Target, a PadR N-terminal domain-containing transcription regulator from Thermaceae: MGVKSEANPKLSTTDWAVLAALLNQPSHGFRIASLFAPEGELGEIWRIQRTQVYRALEHLEARGLIEAVRQEEGDAGPPRTLFVATATGQASVLRWLQTPVTRLRYGRSDLRLKIAFLMRLGYDPMPLLEAQKRVFVEILESLQKQPLEAEGIHLVSVLWRLEMAKASLRFIEQLLGRSVPLAK

Starting minibinder, 68 residues: MMSEWEKYALRSLLKYLKENGIYSKEAEKVIKKAFKEGVNPVDLAYYMIVKPGEGKKLVKKILKFIKQ

The two are predicted to dock like this:
Amino acid sequence: MGVKSEANPKLSTTDWAVLAALLNQPSHGFRIASLFAPEGELGEIWRIQRTQVYRALEHLEARGLIEAVRQEEGDAGPPRTLFVATATGQASVLRWLQTPVTRLRYGRSDLRLKIAFLMRLGYDPMPLLEAQKRVFVEILESLQKQPLEAEGIHLVSVLWRLEMAKASLRFIEQLLGRSVPLAK
Amino acid sequence: MMSEWEKYALRSLLKYLKENGIYSKEAEKVIKKAFKEGVNPVDLAYYMIVKPGEGKKLVKKILKFIKQ
Repeated sequence: MGVKSEANPKLSTTDWAVLAALLNQPSHGFRIASLFAPEGELGEIWRIQRTQVYRALEHLEARGLIEAVRQEEGDAGPPRTLFVATATGQASVLRWLQTPVTRLRYGRSDLRLKIAFLMRLGYDPMPLLEAQKRVFVEILESLQKQPLEAEGIHLVSVLWRLEMAKASLRFIEQLLGRSVPLAK
Repeated sequence: MMSEWEKYALRSLLKYLKENGIYSKEAEKVIKKAFKEGVNPVDLAYYMIVKPGEGKKLVKKILKFIKQ
């Protein structure tokens, strides 16, 4: 592509989650924080403290992924800032949501968030799940090719990763077999 | 009718095009056509920004997306 792609600082899972909460709609920091509170819609997937939400908003705004569009006076609290995702922010987070994780450990955090947001926003999660299955199959096959005579600390590491790969693949297969419902 | 969100999305997308030197009146026309036909601004932005693009063929790229 002829458009220059600038190197961006890596976004944390919290940054991505907050940006995803702004996909398709403006929102205030307090509403985003409520979404990830223990009682919030996504609190059982990923919990974010209120201060982490506001820090993420600062990081995202500094990177041009969101904009403040107006300030509103609160009745009894601080002023409320309404944020929107920019075109780059929208495109970036939709890409993130649709990109399979490449490491087993992100299968418990980032992957669940991606699935939840795709469902919440009315996007079909099946393409992500199919791509994720292929990644986990490759990881499992790679682990199964390691020497059968692993010993000591190496054995502990190999067995752990092998079982995590198996579990991760079973999780994806369960979701594929149940036709994960879309938000609608 | 364009919602407040859609109006912000249009302005943001046009700003992106201008800042990256790929803006044209033709591109603006087809983007506005896409919004009138109900194309989701997020999907259009994703298609334009994330998918590998052709500089001079931006208008054709957008038109292909609308027709899908």

The site combined a target helix running through Ala87, Gln90, Ala91, Leu94 and Arg95, the Leu23–Pro26 loop, the strand residues Val69, Arg70 and Val84, and loop residues Thr86 and Tyr123. The binder met it with helices 1 and 3. All structures and binding outcomes here were computed, not measured.

Predicted binding under the first mutant, E4K/S12A/Y46W, was severely impaired. In the starting binder, Glu4 made a salt bridge with target Arg70, Ser12 touched target Thr86 and hydrogen-bonded to the Ala87 backbone, and Tyr46 lay against target Ala91, Leu94 and Arg95. The mutant had no reliable placement, and the charge reversal, lost hydroxyl or larger ring could each have contributed.

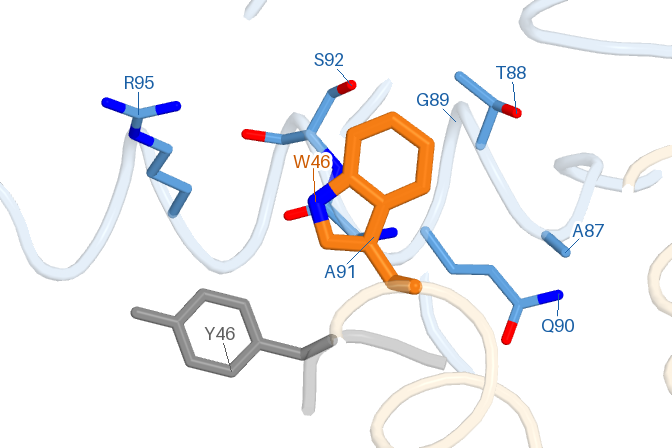
Y46W overlaid on the earlier pose near target Ala91 and Arg95, with the old side chain gray, the new one orange and target residues blue. In every panel, a dashed line is a polar contact in that particular model; a bond that most other predictions lack is treated as absent in the text.

E4Q/L13G/I49Q vs. the running best gave a large predicted advantage to the running best. Binder Leu13 and Ile49 had covered target Ala87, with Ile49 also reaching Ala91. No convincing complex emerged, perhaps because glycine and glutamine removed that nonpolar cover while position 4 lost its charge.

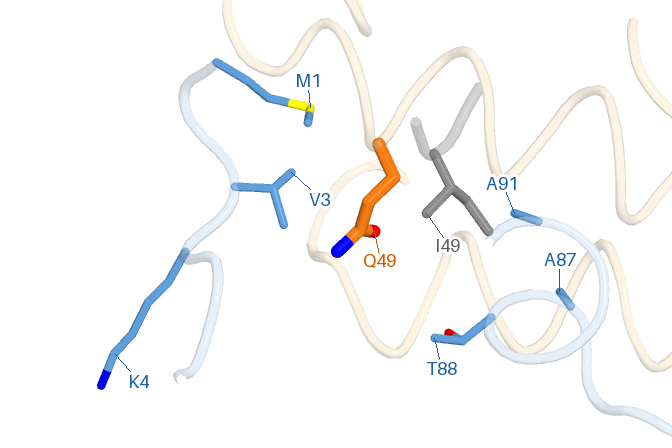
I49Q overlaid on the earlier pose, beside target Ala87, Thr88 and Ala91.

The S12R/V42E/D43P mutant was expected to be far less able to bind, and its position was uncertain. Binder Val42 had nestled among target Leu23, Asn24, Gln90 and Leu94, probably a poor place for a charge. Proline could not reproduce the hydrogen bond from binder Asp43 to target Tyr123, and arginine at 12 may have been too bulky.

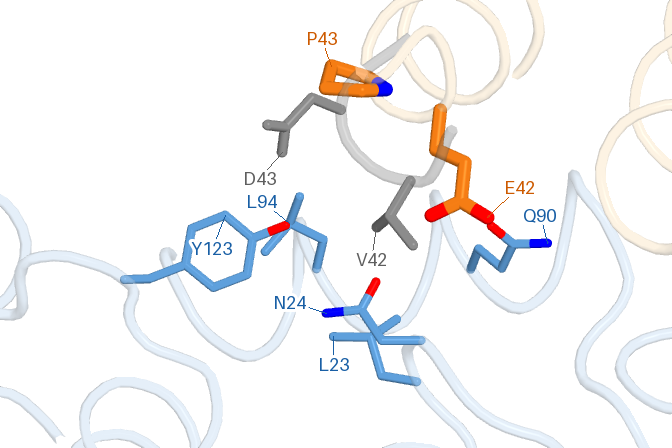
V42E/D43P overlaid on the earlier pose, near target Leu23, Leu94 and Tyr123.

Computed binding under W5Y/V50H was improved, making this the running best. On helix 1, Tyr5 kept tryptophan's hydrogen bond to the target Asn24 backbone, added one to Gln90, and picked up packing against Gln25 and Val84. On helix 3, His50 retained valine's contacts with target Ala91 and Arg95 and hydrogen-bonded to the Ala91 backbone. Elsewhere, binder Tyr8 reached target Val84, and binder Asn40 bonded to target Asn24. Both new rings combined packing with polar contacts, so neither could take sole credit.

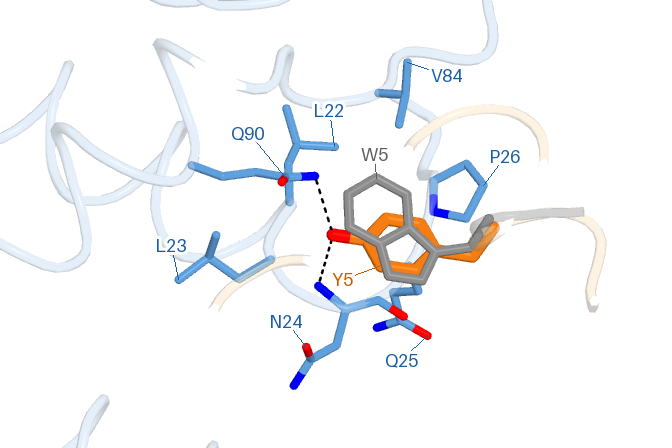
W5Y among target Asn24, Gln25, Pro26, Val84 and Gln90.

E4Q/I49V against the running best came out heavily in the running best's favor in the prediction, with no dependable pose for the mutant. Glutamine neutralized the partner of target Arg70, while valine shortened the side chain over target Ala87 and Ala91. This pair alone could not show which mattered.

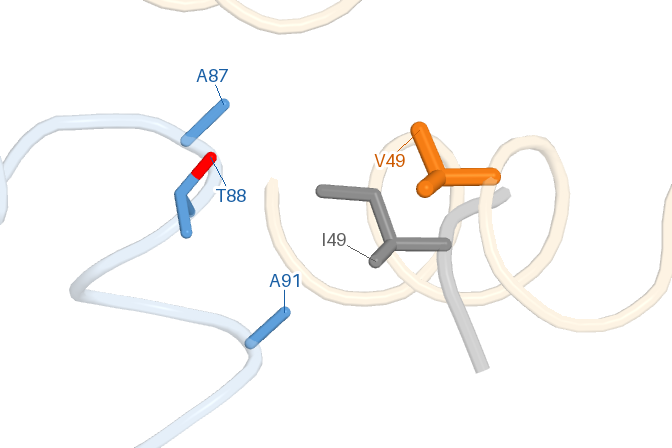
I49V overlaid on the earlier pose, facing target Ala87, Thr88 and Ala91.

S12Q/V42T was predicted to leave the binder much less able to bind. Serine had sat close enough to bond to the target Ala87 backbone, where glutamine might not fit. Threonine kept valine's branched shape but added polarity near target Leu23, Gln90 and Leu94. The model was too uncertain to supply new contacts.

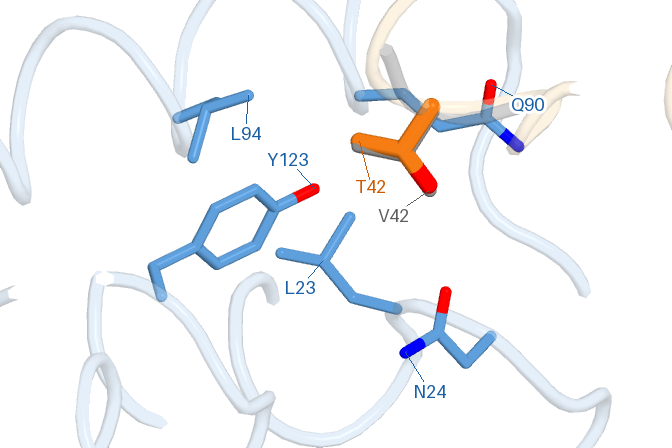
V42T overlaid on the earlier pose, among target Leu23, Gln90 and Leu94.

Modelled binding under S12N/I49L was greatly impaired, again without a settled complex. Asparagine put a larger group beside target Thr86 and Ala87, and leucine moved the branch point of the side chain covering Ala87 and Ala91. Either might have spoiled a close fit.

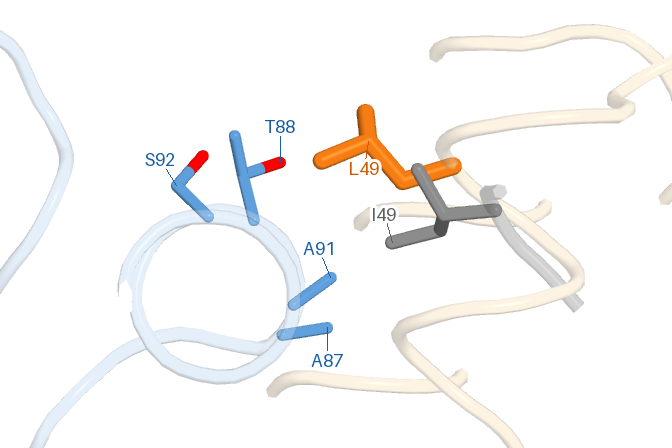
I49L overlaid on the earlier pose, near target Ala87, Ala91 and Ser92.

For Y5W/Y8T vs. the running best, the computed advantage went to the running best by a wide margin. Binder Tyr8 had spanned target Pro26, Val69 and Val84 and hydrogen-bonded to Arg70, a reach threonine was unlikely to match. The reversion at 5 also gave up tyrosine's hydroxyl. Because Trp5 had supported an interface at the start, Y8T seemed the likelier reason this mutant could not be placed reliably.

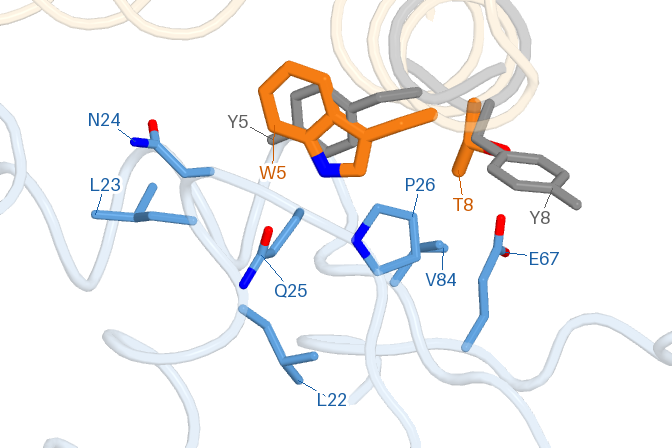
Y5W/Y8T beside target Asn24, Pro26, Glu67 and Val84.

The Y16R/D43M mutant was expected to bind far less well. Binder Tyr16 had only grazed target Thr88, whereas Asp43 had both packed against and hydrogen-bonded to target Tyr123. Losing the carboxylate was a plausible cause, although there was no trustworthy structure to support it.

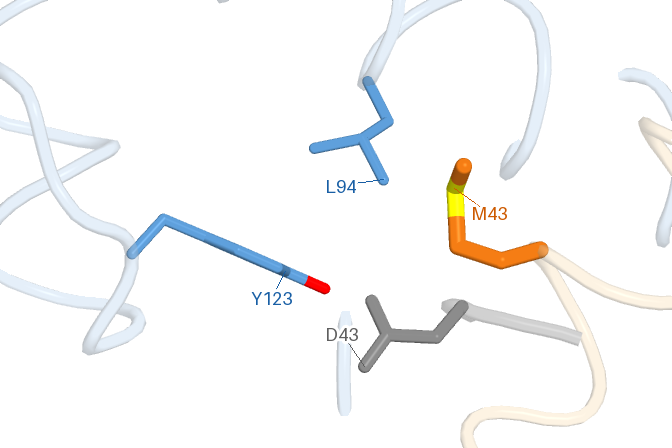
D43M overlaid on the earlier pose, next to target Leu94 and Tyr123.

Predicted binding under A9S/S12Q/V42T was sharply impaired, with no well-defined pose. Binder Ala9 had lacked a consistent target contact, and adding a hydroxyl there did not rescue the S12Q/V42T pair.

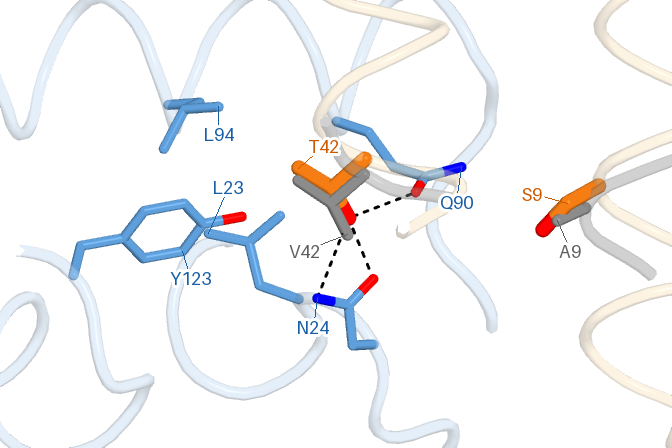
V42T/A9S near target Leu23, Asn24, Gln90 and Leu94.

E37K/V42T vs. the running best gave the predicted advantage to the mutant, and both changes were carried forward. Thr42 touched target Leu23, Gln90 and Leu94 just as valine had, and position 37 on helix 2 had no lasting target contact before or after. The contacts therefore did not explain the gain. Threonine's acceptance here did point to S12Q as the trouble in the earlier V42T mutants.

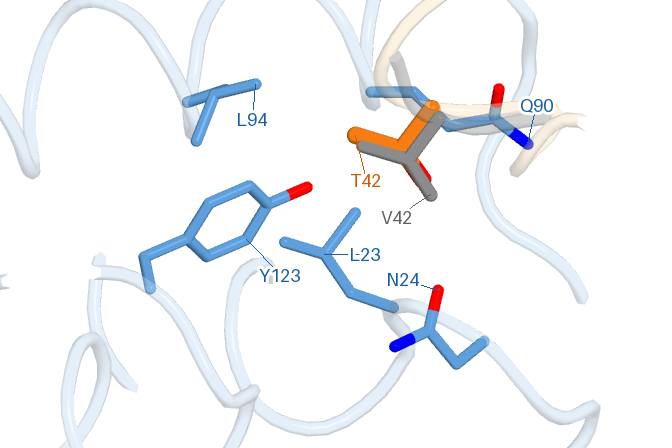
V42T against target Leu23, Gln90 and Leu94.

M2L/A9S/I49V was predicted to leave the binder better able to bind, and it became the running best. Ala9 had by then only brushed target Gln90, whereas Ser9 hydrogen-bonded to it. Val49 kept target Ala91 but let go of Ala87, binder Tyr5 gained target Leu23, and loop position 2 still made no regular contact. A small hydroxyl meeting the Gln90 amide was an appealing explanation, though it was never isolated. The tolerance of Val49 also cast suspicion on E4Q in the earlier E4Q/I49V pair.

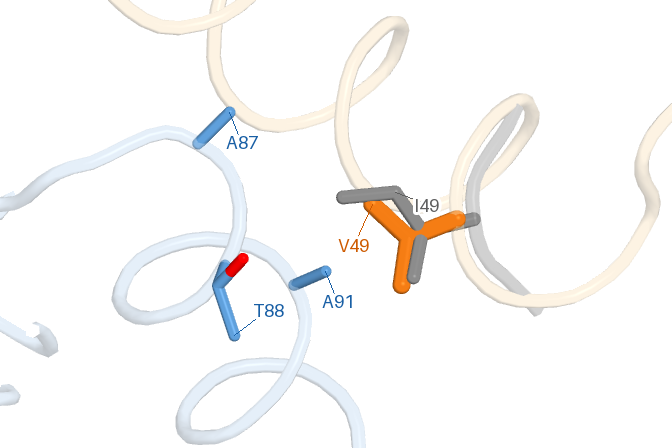
I49V beside target Ala87, Thr88 and Ala91.

Computed binding under D43S/A45G was badly impaired, and the binder found no clear seat. Serine was shorter than the aspartate that had bonded to target Tyr123 and lacked its charge. Glycine removed the methyl resting on target Ala87 and may also have loosened helix 3.

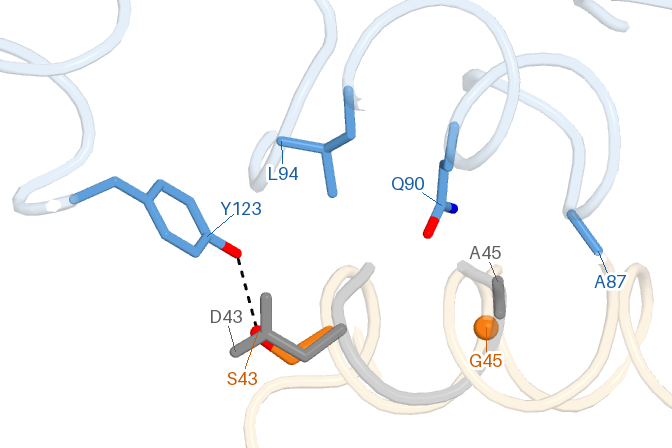
D43S/A45G near target Ala87, Gln90, Leu94 and Tyr123.

Y46M/H50D set against the running best left the modelled advantage with the running best. Met46 still touched target Ala91, Leu94 and Arg95. Asp50 formed a salt bridge with Arg95 but gave up histidine's packing and its bond to the Ala91 backbone. The charge pair apparently did not make up for those losses, for the missing aromatic ring at 46, or for both.

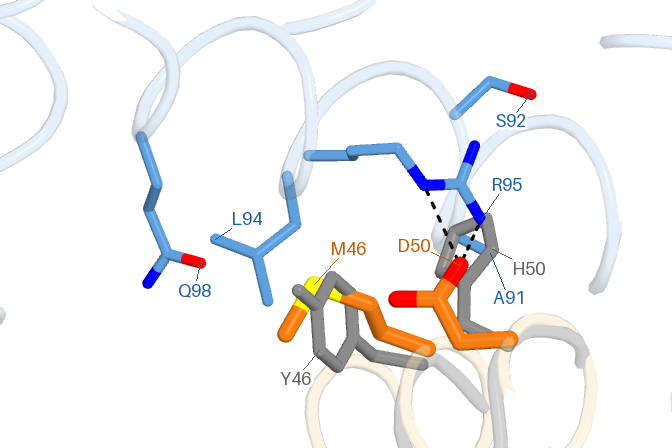
Y46M/H50D along target Ala91, Leu94, Arg95 and Gln98.

The Y5I/H50R mutant was expected to be far less able to bind. Ile5 touched only target Asn24 and Pro26, losing tyrosine's hydrogen bonds and its packing against Leu23, Gln25 and Val84. Arg50 held none of histidine's contacts, possibly because target Arg95 repelled it. The interface also rearranged: binder Ser9 lost its bond to target Gln90, binder Thr42 traded packing on Gln90 for hydrogen bonds to it and Asn24, and binder Ala45 gained contact with Gln90.

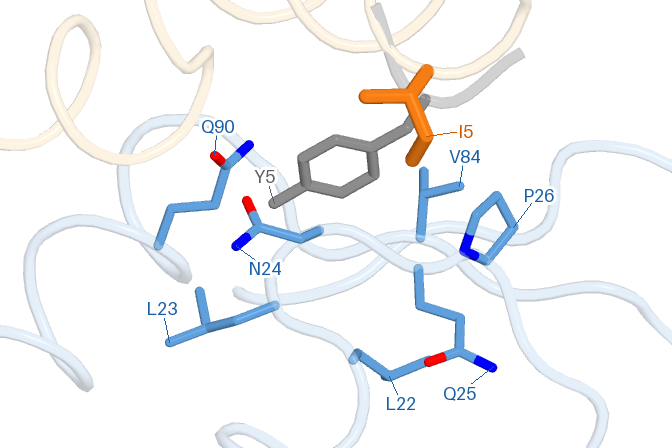
Y5I among target Leu23, Asn24, Pro26, Val84 and Gln90.

The best design overall carried M2L/W5Y/A9S/E37K/V42T/I49V/V50H, had a confidently modelled interface, and was predicted to bind far better than the start: MLSEYEKYSLRSLLKYLKENGIYSKEAEKVIKKAFKKGVNPTDLAYYMVHKPGEGKKLVKKILKFIKQ

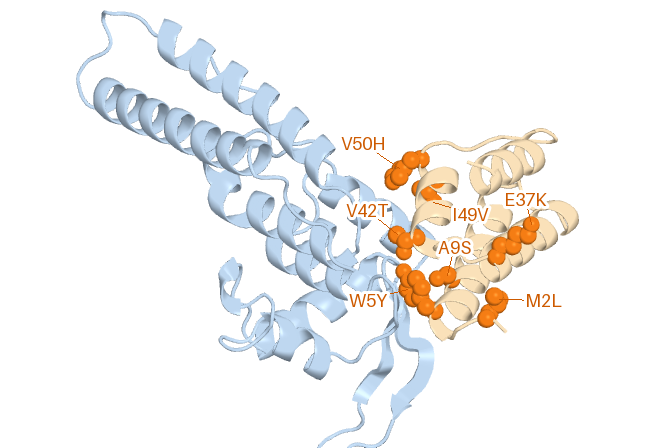
The final complex, with the target pale blue, the binder pale orange and side chains that differ from the start as orange spheres.

On binder helix 1, the predictions favored an acid at 4 for target Arg70, tyrosine at 5 to cover the target's Leu23–Pro26 loop while bonding to Asn24 and Gln90, and tyrosine at 8 across target Pro26, Val69 and Val84. Small hydroxyl side chains suited 9 and 12, facing target Gln90 and the Ala87 backbone respectively, with binder Leu13 giving Ala87 nonpolar cover.

On helix 3, they favored a compact branched residue at 42 between target Leu23 and Leu94, aspartate at 43 for target Tyr123, and alanine at 45 against target Ala87. Tyrosine at 46, valine or isoleucine at 49 and histidine at 50 surrounded target Ala91, with both rings also reaching Arg95.

The predictions argued against replacing binder Glu4, Ser12 or Asp43, shrinking the interface tyrosines, putting glycine or proline into the contact helices, or placing glutamate at 42 or aspartate or arginine at 50. Every mutant carried several changes, so these preferences remained inferences, best supported at 4, 12 and 43, where different replacements repeatedly accompanied large predicted losses.